# Design review of a minibinder for an SRPBCC family protein

The target was an SRPBCC family protein from Loigolactobacillus coryniformis.

Target sequence: MQKAVFTNILDVTTSMTGIQALLADPRRLHEWVPDIQSVTAVAAQFQVTRGAGALNKHEVITVTNSGTMITYHSRQGWLEYDLVFTLRQVTAGVQIQEDLYLLDENNLPLSLLAPIAKYAFNVNLERLAQIVA

Starting binder: SKKAKKLKILAKLLLSFNSNVDGSSLAAEIDDNDDEDALVKLAIELFEAFLEQAKGNKEDYKKMKKSYKKLKKYLKQ

Folding the sequences together gives this model.
Amino acid sequence: MQKAVFTNILDVTTSMTGIQALLADPRRLHEWVPDIQSVTAVAAQFQVTRGAGALNKHEVITVTNSGTMITYHSRQGWLEYDLVFTLRQVTAGVQIQEDLYLLDENNLPLSLLAPIAKYAFNVNLERLAQIVA
Amino acid sequence: SKKAKKLKILAKLLLSFNSNVDGSSLAAEIDDNDDEDALVKLAIELFEAFLEQAKGNKEDYKKMKKSYKKLKKYLKQ
Repeated sequence: MQKAVFTNILDVTTSMTGIQALLADPRRLHEWVPDIQSVTAVAAQFQVTRGAGALNKHEVITVTNSGTMITYHSRQGWLEYDLVFTLRQVTAGVQIQEDLYLLDENNLPLSLLAPIAKYAFNVNLERLAQIVA
Repeated sequence: SKKAKKLKILAKLLLSFNSNVDGSSLAAEIDDNDDEDALVKLAIELFEAFLEQAKGNKEDYKKMKKSYKKLKKYLKQ
């Protein structure tokens, strides 16, 4: 079975519907992810462009949405990945679990980089929480 | 060199995680730099910026500091 590079968990005081709407639409990535230059929807795919210095300057995201599990499948970029959001209703709101899976490690020292990536993705997730709260 | 190429990729990856800086000019400087010692120094500086940001969370800081020590050994081989 595939093992996640990292897992982040965050509780947000908001509605399930609000989180689902935001995550299901990558055109809203710029609201909570820095350095998104554009997202264009083309034939059920989202063409994402980041700043000129990004490793994944261009990538194509396809979204799988089961309601409580939303997955971004990123392809055609330098680093190809699946980013999985699992949503659970909790007493004060919604718990978001974020798991990153890489299709190819590209000879990266991932055990050394995973804590940094986890932290950086959690910062973005906290920005998402502020938007929907 | 092969080592310089790996150092450039690592530095750009660390730069991409630091979202508050316009990375396009720095990424170009990284691509044009074949000085391995300069690239190692830059990668270390980018990682240290993350450590400074993480000081507010002791558990995150502790884990990142362990990764930082291992990364420094990896870079200086």

All structures and binding outcomes described here were computed from models, and none was measured.

Design 1. Editing the starting binder by p.Ile9Leu and p.Leu14Val was predicted to make it bind about as strongly as before. In binder helix 1, Leu9 kept isoleucine's contact with target Trp78, while the shorter Val14 only grazed target Ile116. Close packing at position 14 therefore seemed dispensable. The starting binder remained the running best.

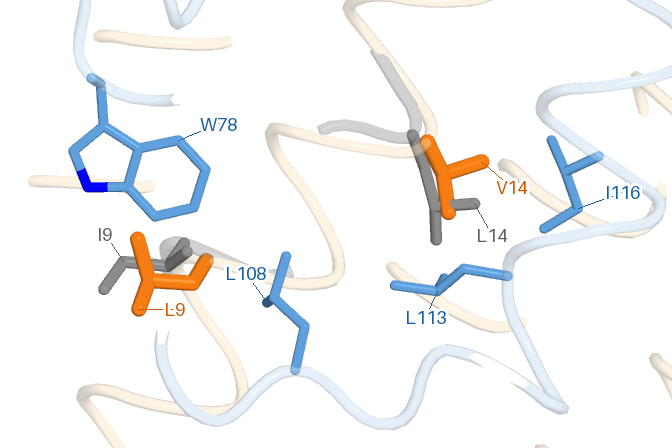
The p.Ile9Leu and p.Leu14Val substitutions near target Trp78 and Ile116, with old side chains in gray, new ones in orange and target residues in blue. Here and below, any dashes link polar atoms that lie close in one sampled model; the text counts only contacts that most of the models share.

Design 2. Against the running best, p.Ala27Leu, p.Phe47Ala and p.Ser67Pro likely lost on binding. Leu27 in helix 2 added target Ala52 to its Gly53 contact, and Pro67 settled against target Pro115, but Ala47 in helix 3 lost phenylalanine's hold on target Ile116. Removing that ring and putting a proline inside helix 4 were both plausible costs. None was kept.

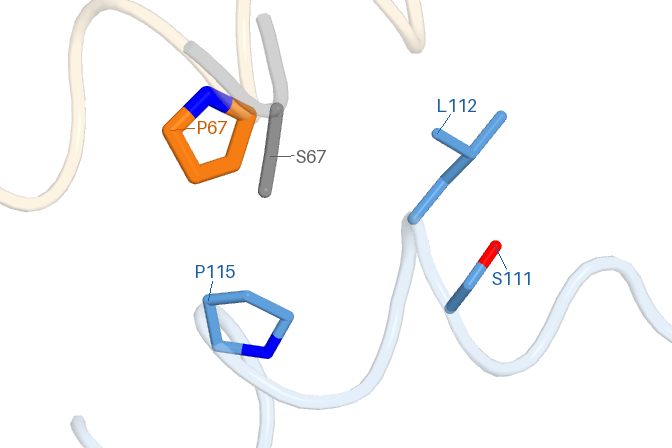
The p.Ser67Pro substitution with target Ser111, Leu112 and Pro115.

Design 3. With p.Ser67Tyr and p.Tyr74Met, both in helix 4, the complex was expected to be less stable. Ser67 had lain lightly against target Ser111, Leu112 and Pro115, and Tyr74 had covered target Pro109 and Leu112. The variant could not be placed reliably, so crowding at 67 and the missing ring at 74 remained conjectures. Both were dropped.

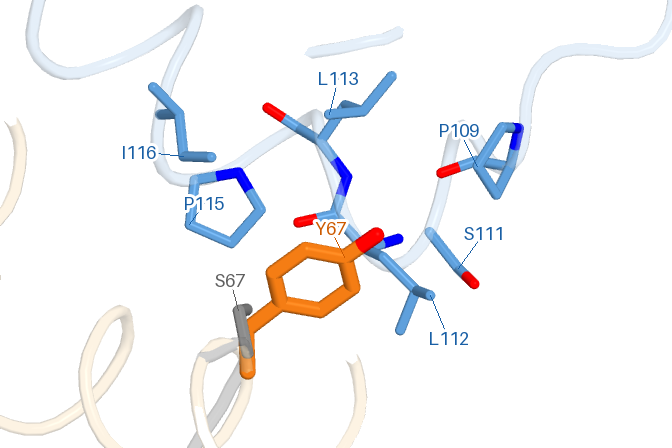
The p.Ser67Tyr substitution laid onto the earlier design's pose, near target Ser111, Leu112 and Pro115.

Design 4. Once p.Leu14Val, p.Ala27Gln and p.Gln53Asn were introduced, the predicted interaction weakened. The original residues had met target Ile116, Gly53 and Tyr119 respectively, with binder Gln53 also making a backbone hydrogen bond. No dependable binding geometry emerged to explain the decline, although Val14 had been tolerated in design 1. The running best stood.

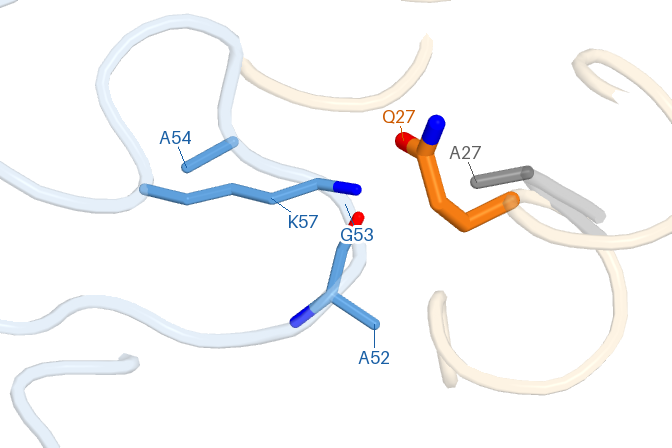
The p.Ala27Gln substitution with target Ala52, Gly53, Ala54 and Lys57.

Design 5. The p.Lys12Arg and p.Asp60Leu substitutions greatly boosted predicted affinity. In helix 1, Arg12 exchanged lysine's contact with target Leu55 for a hydrogen bond to the target Ala54 backbone. In helix 4, Asp60 had only brushed target Tyr119, whereas Leu60 nestled against target Pro115, Lys118 and Tyr119. Arginine's hydrogen-bond donors suit a loop backbone, and leucine suits ring faces, so either could have helped. This became the running best.

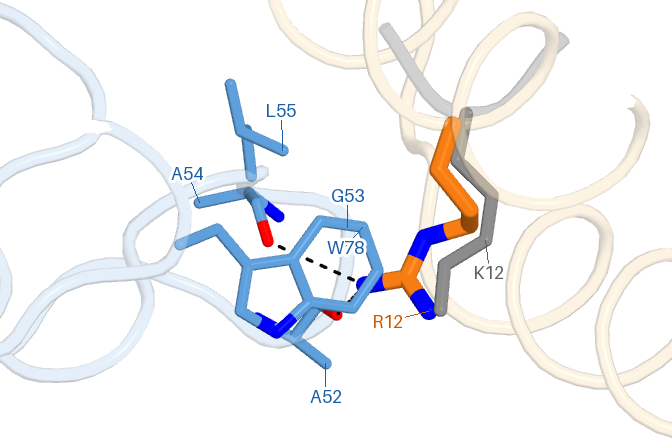
The p.Lys12Arg substitution with target Gly53, Ala54, Leu55 and Trp78.

Design 6. The binder next received p.Ser19Glu and p.Gly23Lys, and predicted binding declined. Ser19, in the loop after helix 1, had skimmed target Pro34 and Val123, but Glu19 found no consistent partner. Lys23 in helix 2 drew closer to target Gly53. Elsewhere, binder Leu13 left target Leu55, and binder Phe50 and Gln53 left target Tyr119, perhaps the greater cost. The pair was discarded.

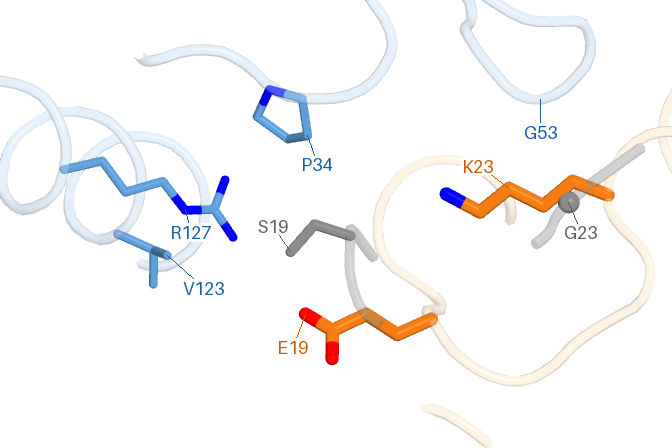
The p.Gly23Lys and p.Ser19Glu substitutions with target Pro34, Gly53, Val123 and Arg127.

Design 7. Edited by p.Gly23Lys and p.Gln53Lys, the binder was predicted to bind more strongly. Lys23 only lightly met target Asp35, Ala52 and Gly53, and Lys53 in helix 3 lay against target Tyr119 as glutamine had. The gain may have come from adjustments elsewhere, as binder Leu13, Phe17 and Ser24 picked up target Pro109, Leu110 and Ala52 respectively. Both substitutions entered the running best.

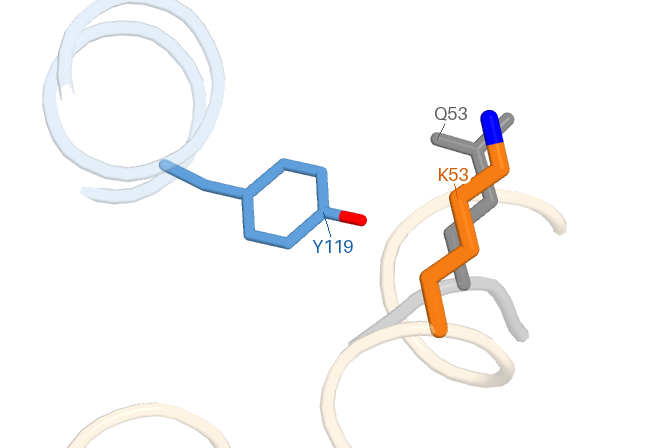
The p.Gln53Lys substitution beside target Tyr119.

Design 8. Against the running best, p.Ile9Lys, p.Arg12Leu and p.Leu60Asp likely lost heavily on binding. Lys9 kept target Trp78 and added Leu55. Leu12 retained target Leu55 but could not make arginine's backbone hydrogen bond, by then to target Gly53, and Asp60 fell away from target Pro115 and Tyr119. Giving up both features of design 5 probably explained much of the loss. None was retained.

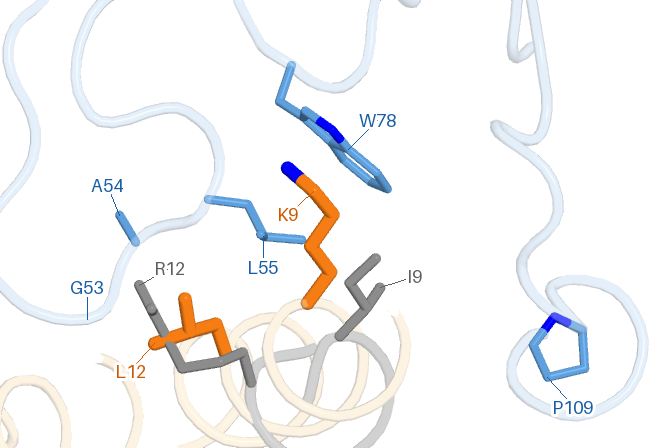
The p.Arg12Leu and p.Ile9Lys substitutions with target Gly53, Leu55 and Trp78.

Design 9. With p.Leu10Asn and p.Arg12Leu, the modelled complex was much less stable. Leu10 in helix 1 had rested on target Leu113, while polar Asn10 made only glancing contact with that hydrophobic patch. Leu12 again forfeited the hydrogen bond to target Gly53. A new salt bridge between binder Asp31 and target Lys57 evidently did not compensate, and the running best was unchanged.

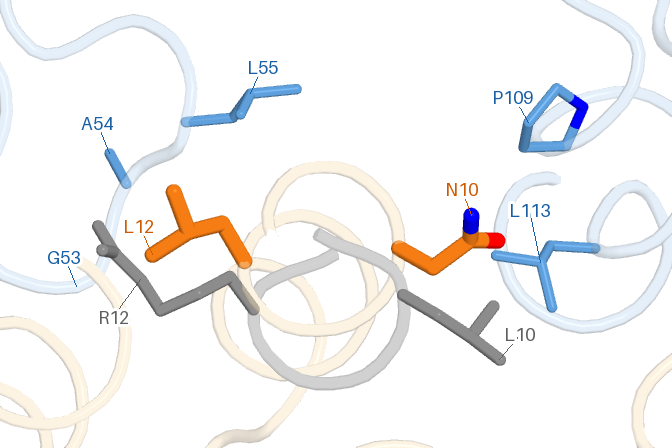
The p.Arg12Leu and p.Leu10Asn substitutions with target Gly53, Leu55, Pro109 and Leu113.

Design 10. Once p.Leu60Tyr and p.Leu71Lys were introduced in helix 4, the predicted interaction weakened sharply. Leu60 had covered target Pro115 and Tyr119, and Leu71 had sat at the edge of target Leu112. The variant's placement was too uncertain to assign a cause, though tyrosine may have been too large or lysine's charge unwelcome among hydrophobic neighbors. Neither was carried forward.

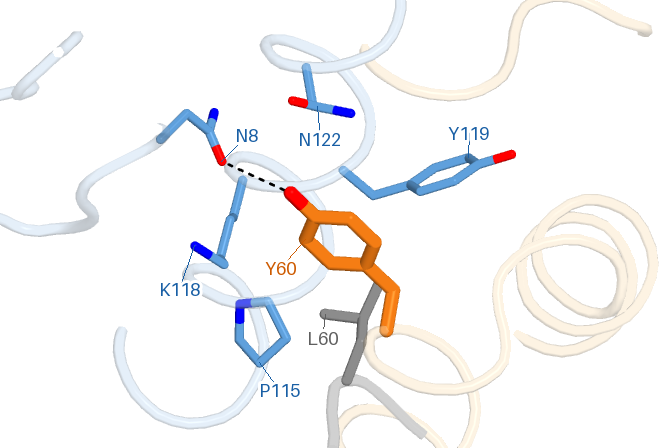
The p.Leu60Tyr substitution with target Pro115, Lys118, Tyr119 and Asn122.

Design 11. The p.Lys63Leu and p.Tyr74Leu substitutions compromised predicted affinity. Leu63 in helix 4 met target Pro115 just as lysine had, but Leu74 scarcely reached target Leu112, where tyrosine had spanned Leu108 and Leu112. As in design 3, the result suggested that this hydrophobic surface preferred a broad ring at 74. The running best stayed.

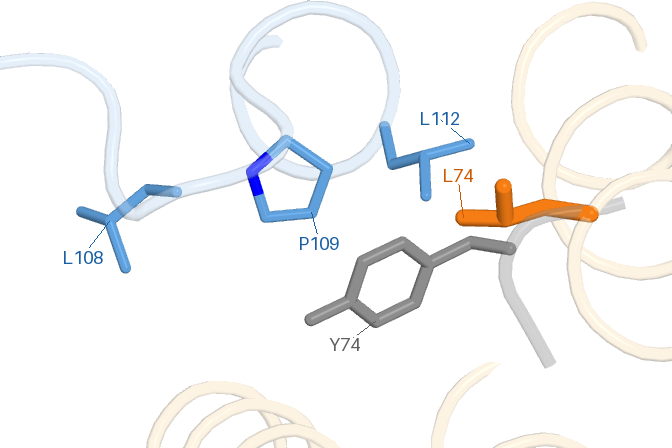
The p.Tyr74Leu substitution with target Leu108, Pro109 and Leu112.

Design 12. The binder was given p.Phe17Thr, p.Ser24Val and p.Ser67Val, and the computed outcome was a steep decline. Phe17 in helix 1 had been lodged among target Leu110, Leu113, Ile116, Ala117 and Ala120, whereas Thr17 met only Tyr119 and the binder shifted position. Val24 kept target Ala52, but Val67 lost serine's hydrogen bond to the target Leu112 backbone. Removing the aromatic anchor seemed the likeliest cause. All were dropped.

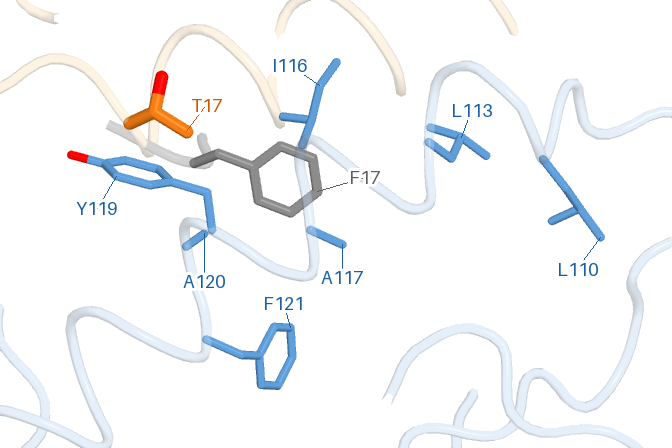
The p.Phe17Thr substitution with target Leu113, Ile116, Ala117, Tyr119 and Ala120.

Design 13. Edited by p.Leu14Ala and p.Lys63Asp, the binder was expected to bind more strongly. Both residues withdrew, Ala14 from target Leu113 and Ile116, and Asp63 largely from target Pro115. Meanwhile binder Lys6 hydrogen-bonded to the target Asn107 backbone, Arg12 moved its bond to target Ala52, and Leu15 reached target Gly53. Less bulk at 14 may have let helix 1 resettle. This became the running best.

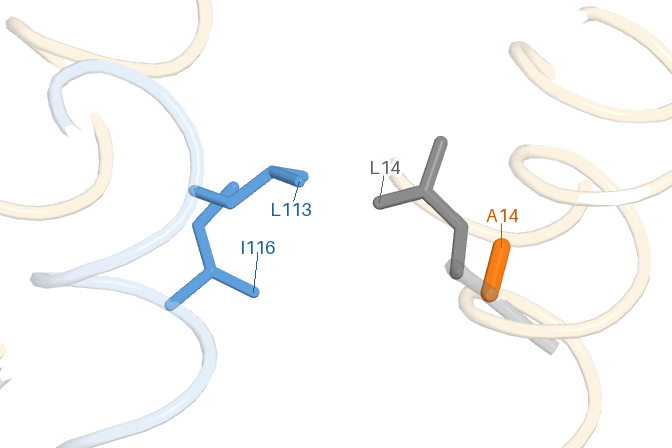
The p.Leu14Ala substitution with target Leu113 and Ile116.

Design 14. Against the running best, p.Ala14Leu and p.Asn57Lys likely lost on binding. Leu14 regained target Leu113 and Ile116, but the helix 1 contacts acquired in design 13 disappeared. In the loop before helix 4, Lys57 traded asparagine's contact with target Tyr119 for a salt bridge to target Glu126. Exposed ion pairs often contribute little, which may have applied here. Neither substitution was kept.

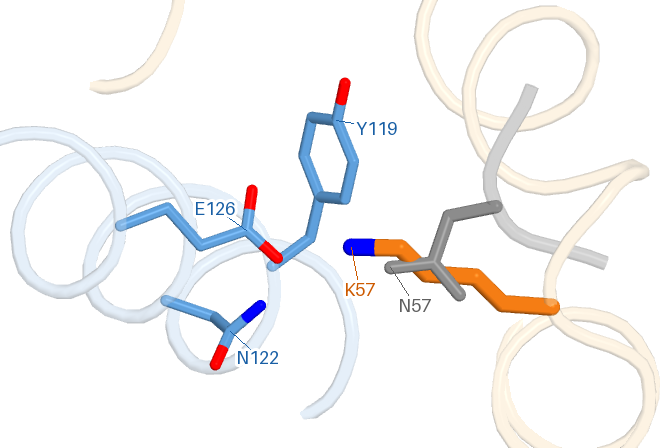
The p.Asn57Lys substitution with target Tyr119, Asn122 and Glu126.

Design 15. With p.Asp63Leu and p.Ser67Met, the predicted complex was far less stable. Leu63, like aspartate, hardly met target Pro115. Met67 extended to target Ile116 but gave up the hydrogen bond to the target Leu112 backbone, and binder Phe17 lost target Ala117. Every design replacing Ser67 had fared worse, suggesting a tight site suited to a small hydroxyl, though none changed it alone. The pair was dropped.

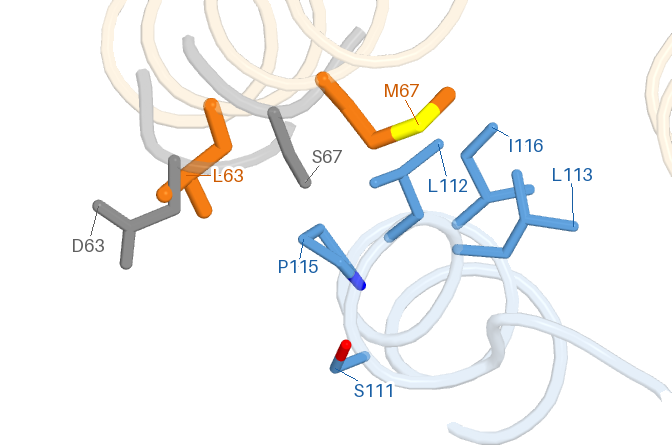
The p.Ser67Met and p.Asp63Leu substitutions with target Leu112, Pro115 and Ile116.

Design 16. Once p.Ala27Glu and p.Met64Ile were introduced, the predicted interaction persisted essentially unaltered. Ala27 had only brushed target Ala52, while Glu27 hydrogen-bonded to the target Gly53 backbone and paired with target Lys57. In helix 4, Ile64 kept target Pro115 and Tyr119 but lost Ile116. Gains and losses may have cancelled, and the running best stood.

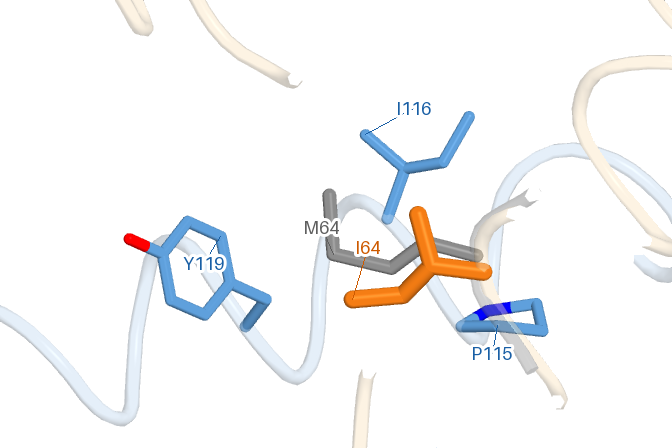
The p.Met64Ile substitution with target Pro115, Ile116 and Tyr119.

Design 17. The p.Ser19Glu, p.Ala27Glu and p.Leu60His substitutions boosted predicted affinity. Where serine had no partner, Glu19 formed a salt bridge with target Arg127, absent in design 6. Glu27 again engaged target Gly53 and Lys57, and His60 preserved leucine's contacts with target Lys118, Tyr119 and Asn122. Matching acids to the target's basic residues probably helped, though no substitution was isolated. All entered the running best.

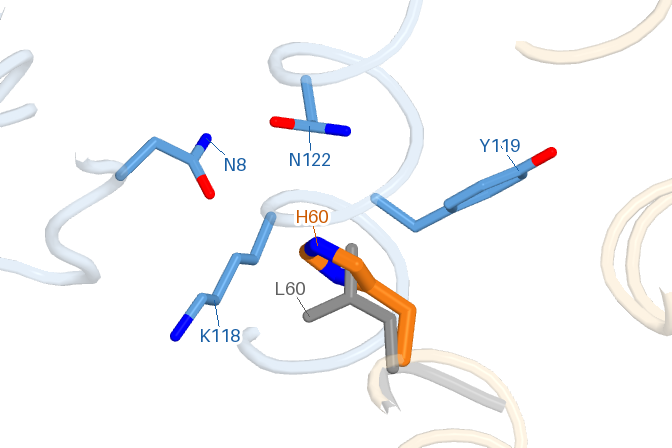
The p.Leu60His substitution with target Lys118, Tyr119 and Asn122.

Design 18. The binder then received p.Asn57Lys and p.Lys70Leu, and predicted binding fell substantially. Lys57 kept target Tyr119 this time and again paired with target Glu126. Position 70 in helix 4 moved from target Leu112 to Ser111, and binder Leu10 lost target Pro109 and Leu113. That lost hydrophobic packing may have outweighed the salt bridge. Both were discarded.

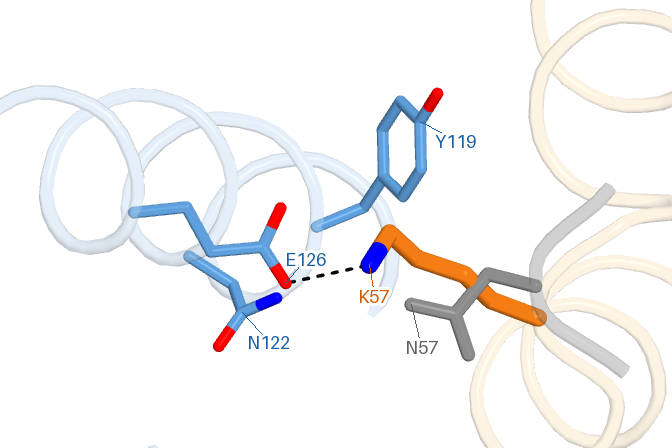
The p.Asn57Lys substitution with target Tyr119, Asn122 and Glu126.

Design 19. Edited by p.Met64Ile and p.Lys70Leu, the binder was predicted to bind less strongly. Ile64 still met target Ile116 and Tyr119, and Leu70 still met target Leu112, so the contacts did not explain the decline. Leu70 was shared with design 18, which cast some suspicion on it. Neither substitution was kept.

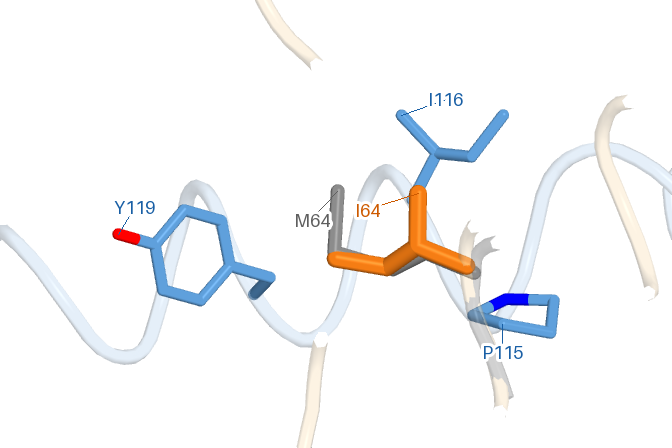
The p.Met64Ile substitution with target Pro115, Ile116 and Tyr119.

The overall best was design 17, which had a confidently modelled interface and was predicted to bind far better than the starting binder. Relative to the start, it carried p.Lys12Arg, p.Leu14Ala, p.Ser19Glu, p.Gly23Lys, p.Ala27Glu, p.Gln53Lys, p.Asp60His and p.Lys63Asp.

Final binder: SKKAKKLKILARLALSFNENVDKSSLEAEIDDNDDEDALVKLAIELFEAFLEKAKGNKEHYKDMKKSYKKLKKYLKQ

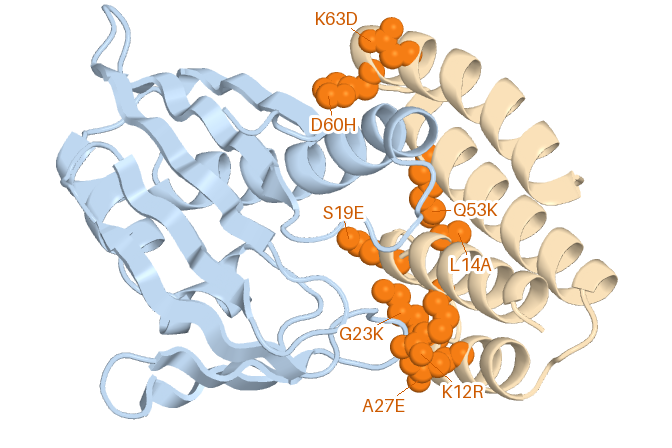
The whole final complex, with the target in pale blue, the binder in pale orange and side chains that differ from the start as orange spheres.

Because substitutions always came in groups, the preferences at single positions were inferences. The predictions favored hydrophobic cover along the target's surface from Pro109 to Ala120. Binder Phe17, Phe47, Phe50 and Met64 surrounded target Ile116, while binder Leu10, Leu13, Leu71 and Tyr74 covered the patch formed by target Pro109, Leu112 and Leu113. Beside target Tyr119, binder position 60 did well with a medium-sized leucine or histidine, and poorly in designs with aspartate or tyrosine.

Around that core, the predictions favored specific polar partners: binder Arg12 for the backbone of target Ala52 to Ala54, Ser67 for the backbone of target Leu112, and glutamates at 19 and 27 for target Arg127 and Lys57. They also leaned toward a small residue at binder position 14. They argued against removing the binder's rings at 17, 47 or 74, putting polar residues at 10 or 71, enlarging Ser67, placing leucine at 12, 63 or 70, or using lysine at 57 to reach target Glu126.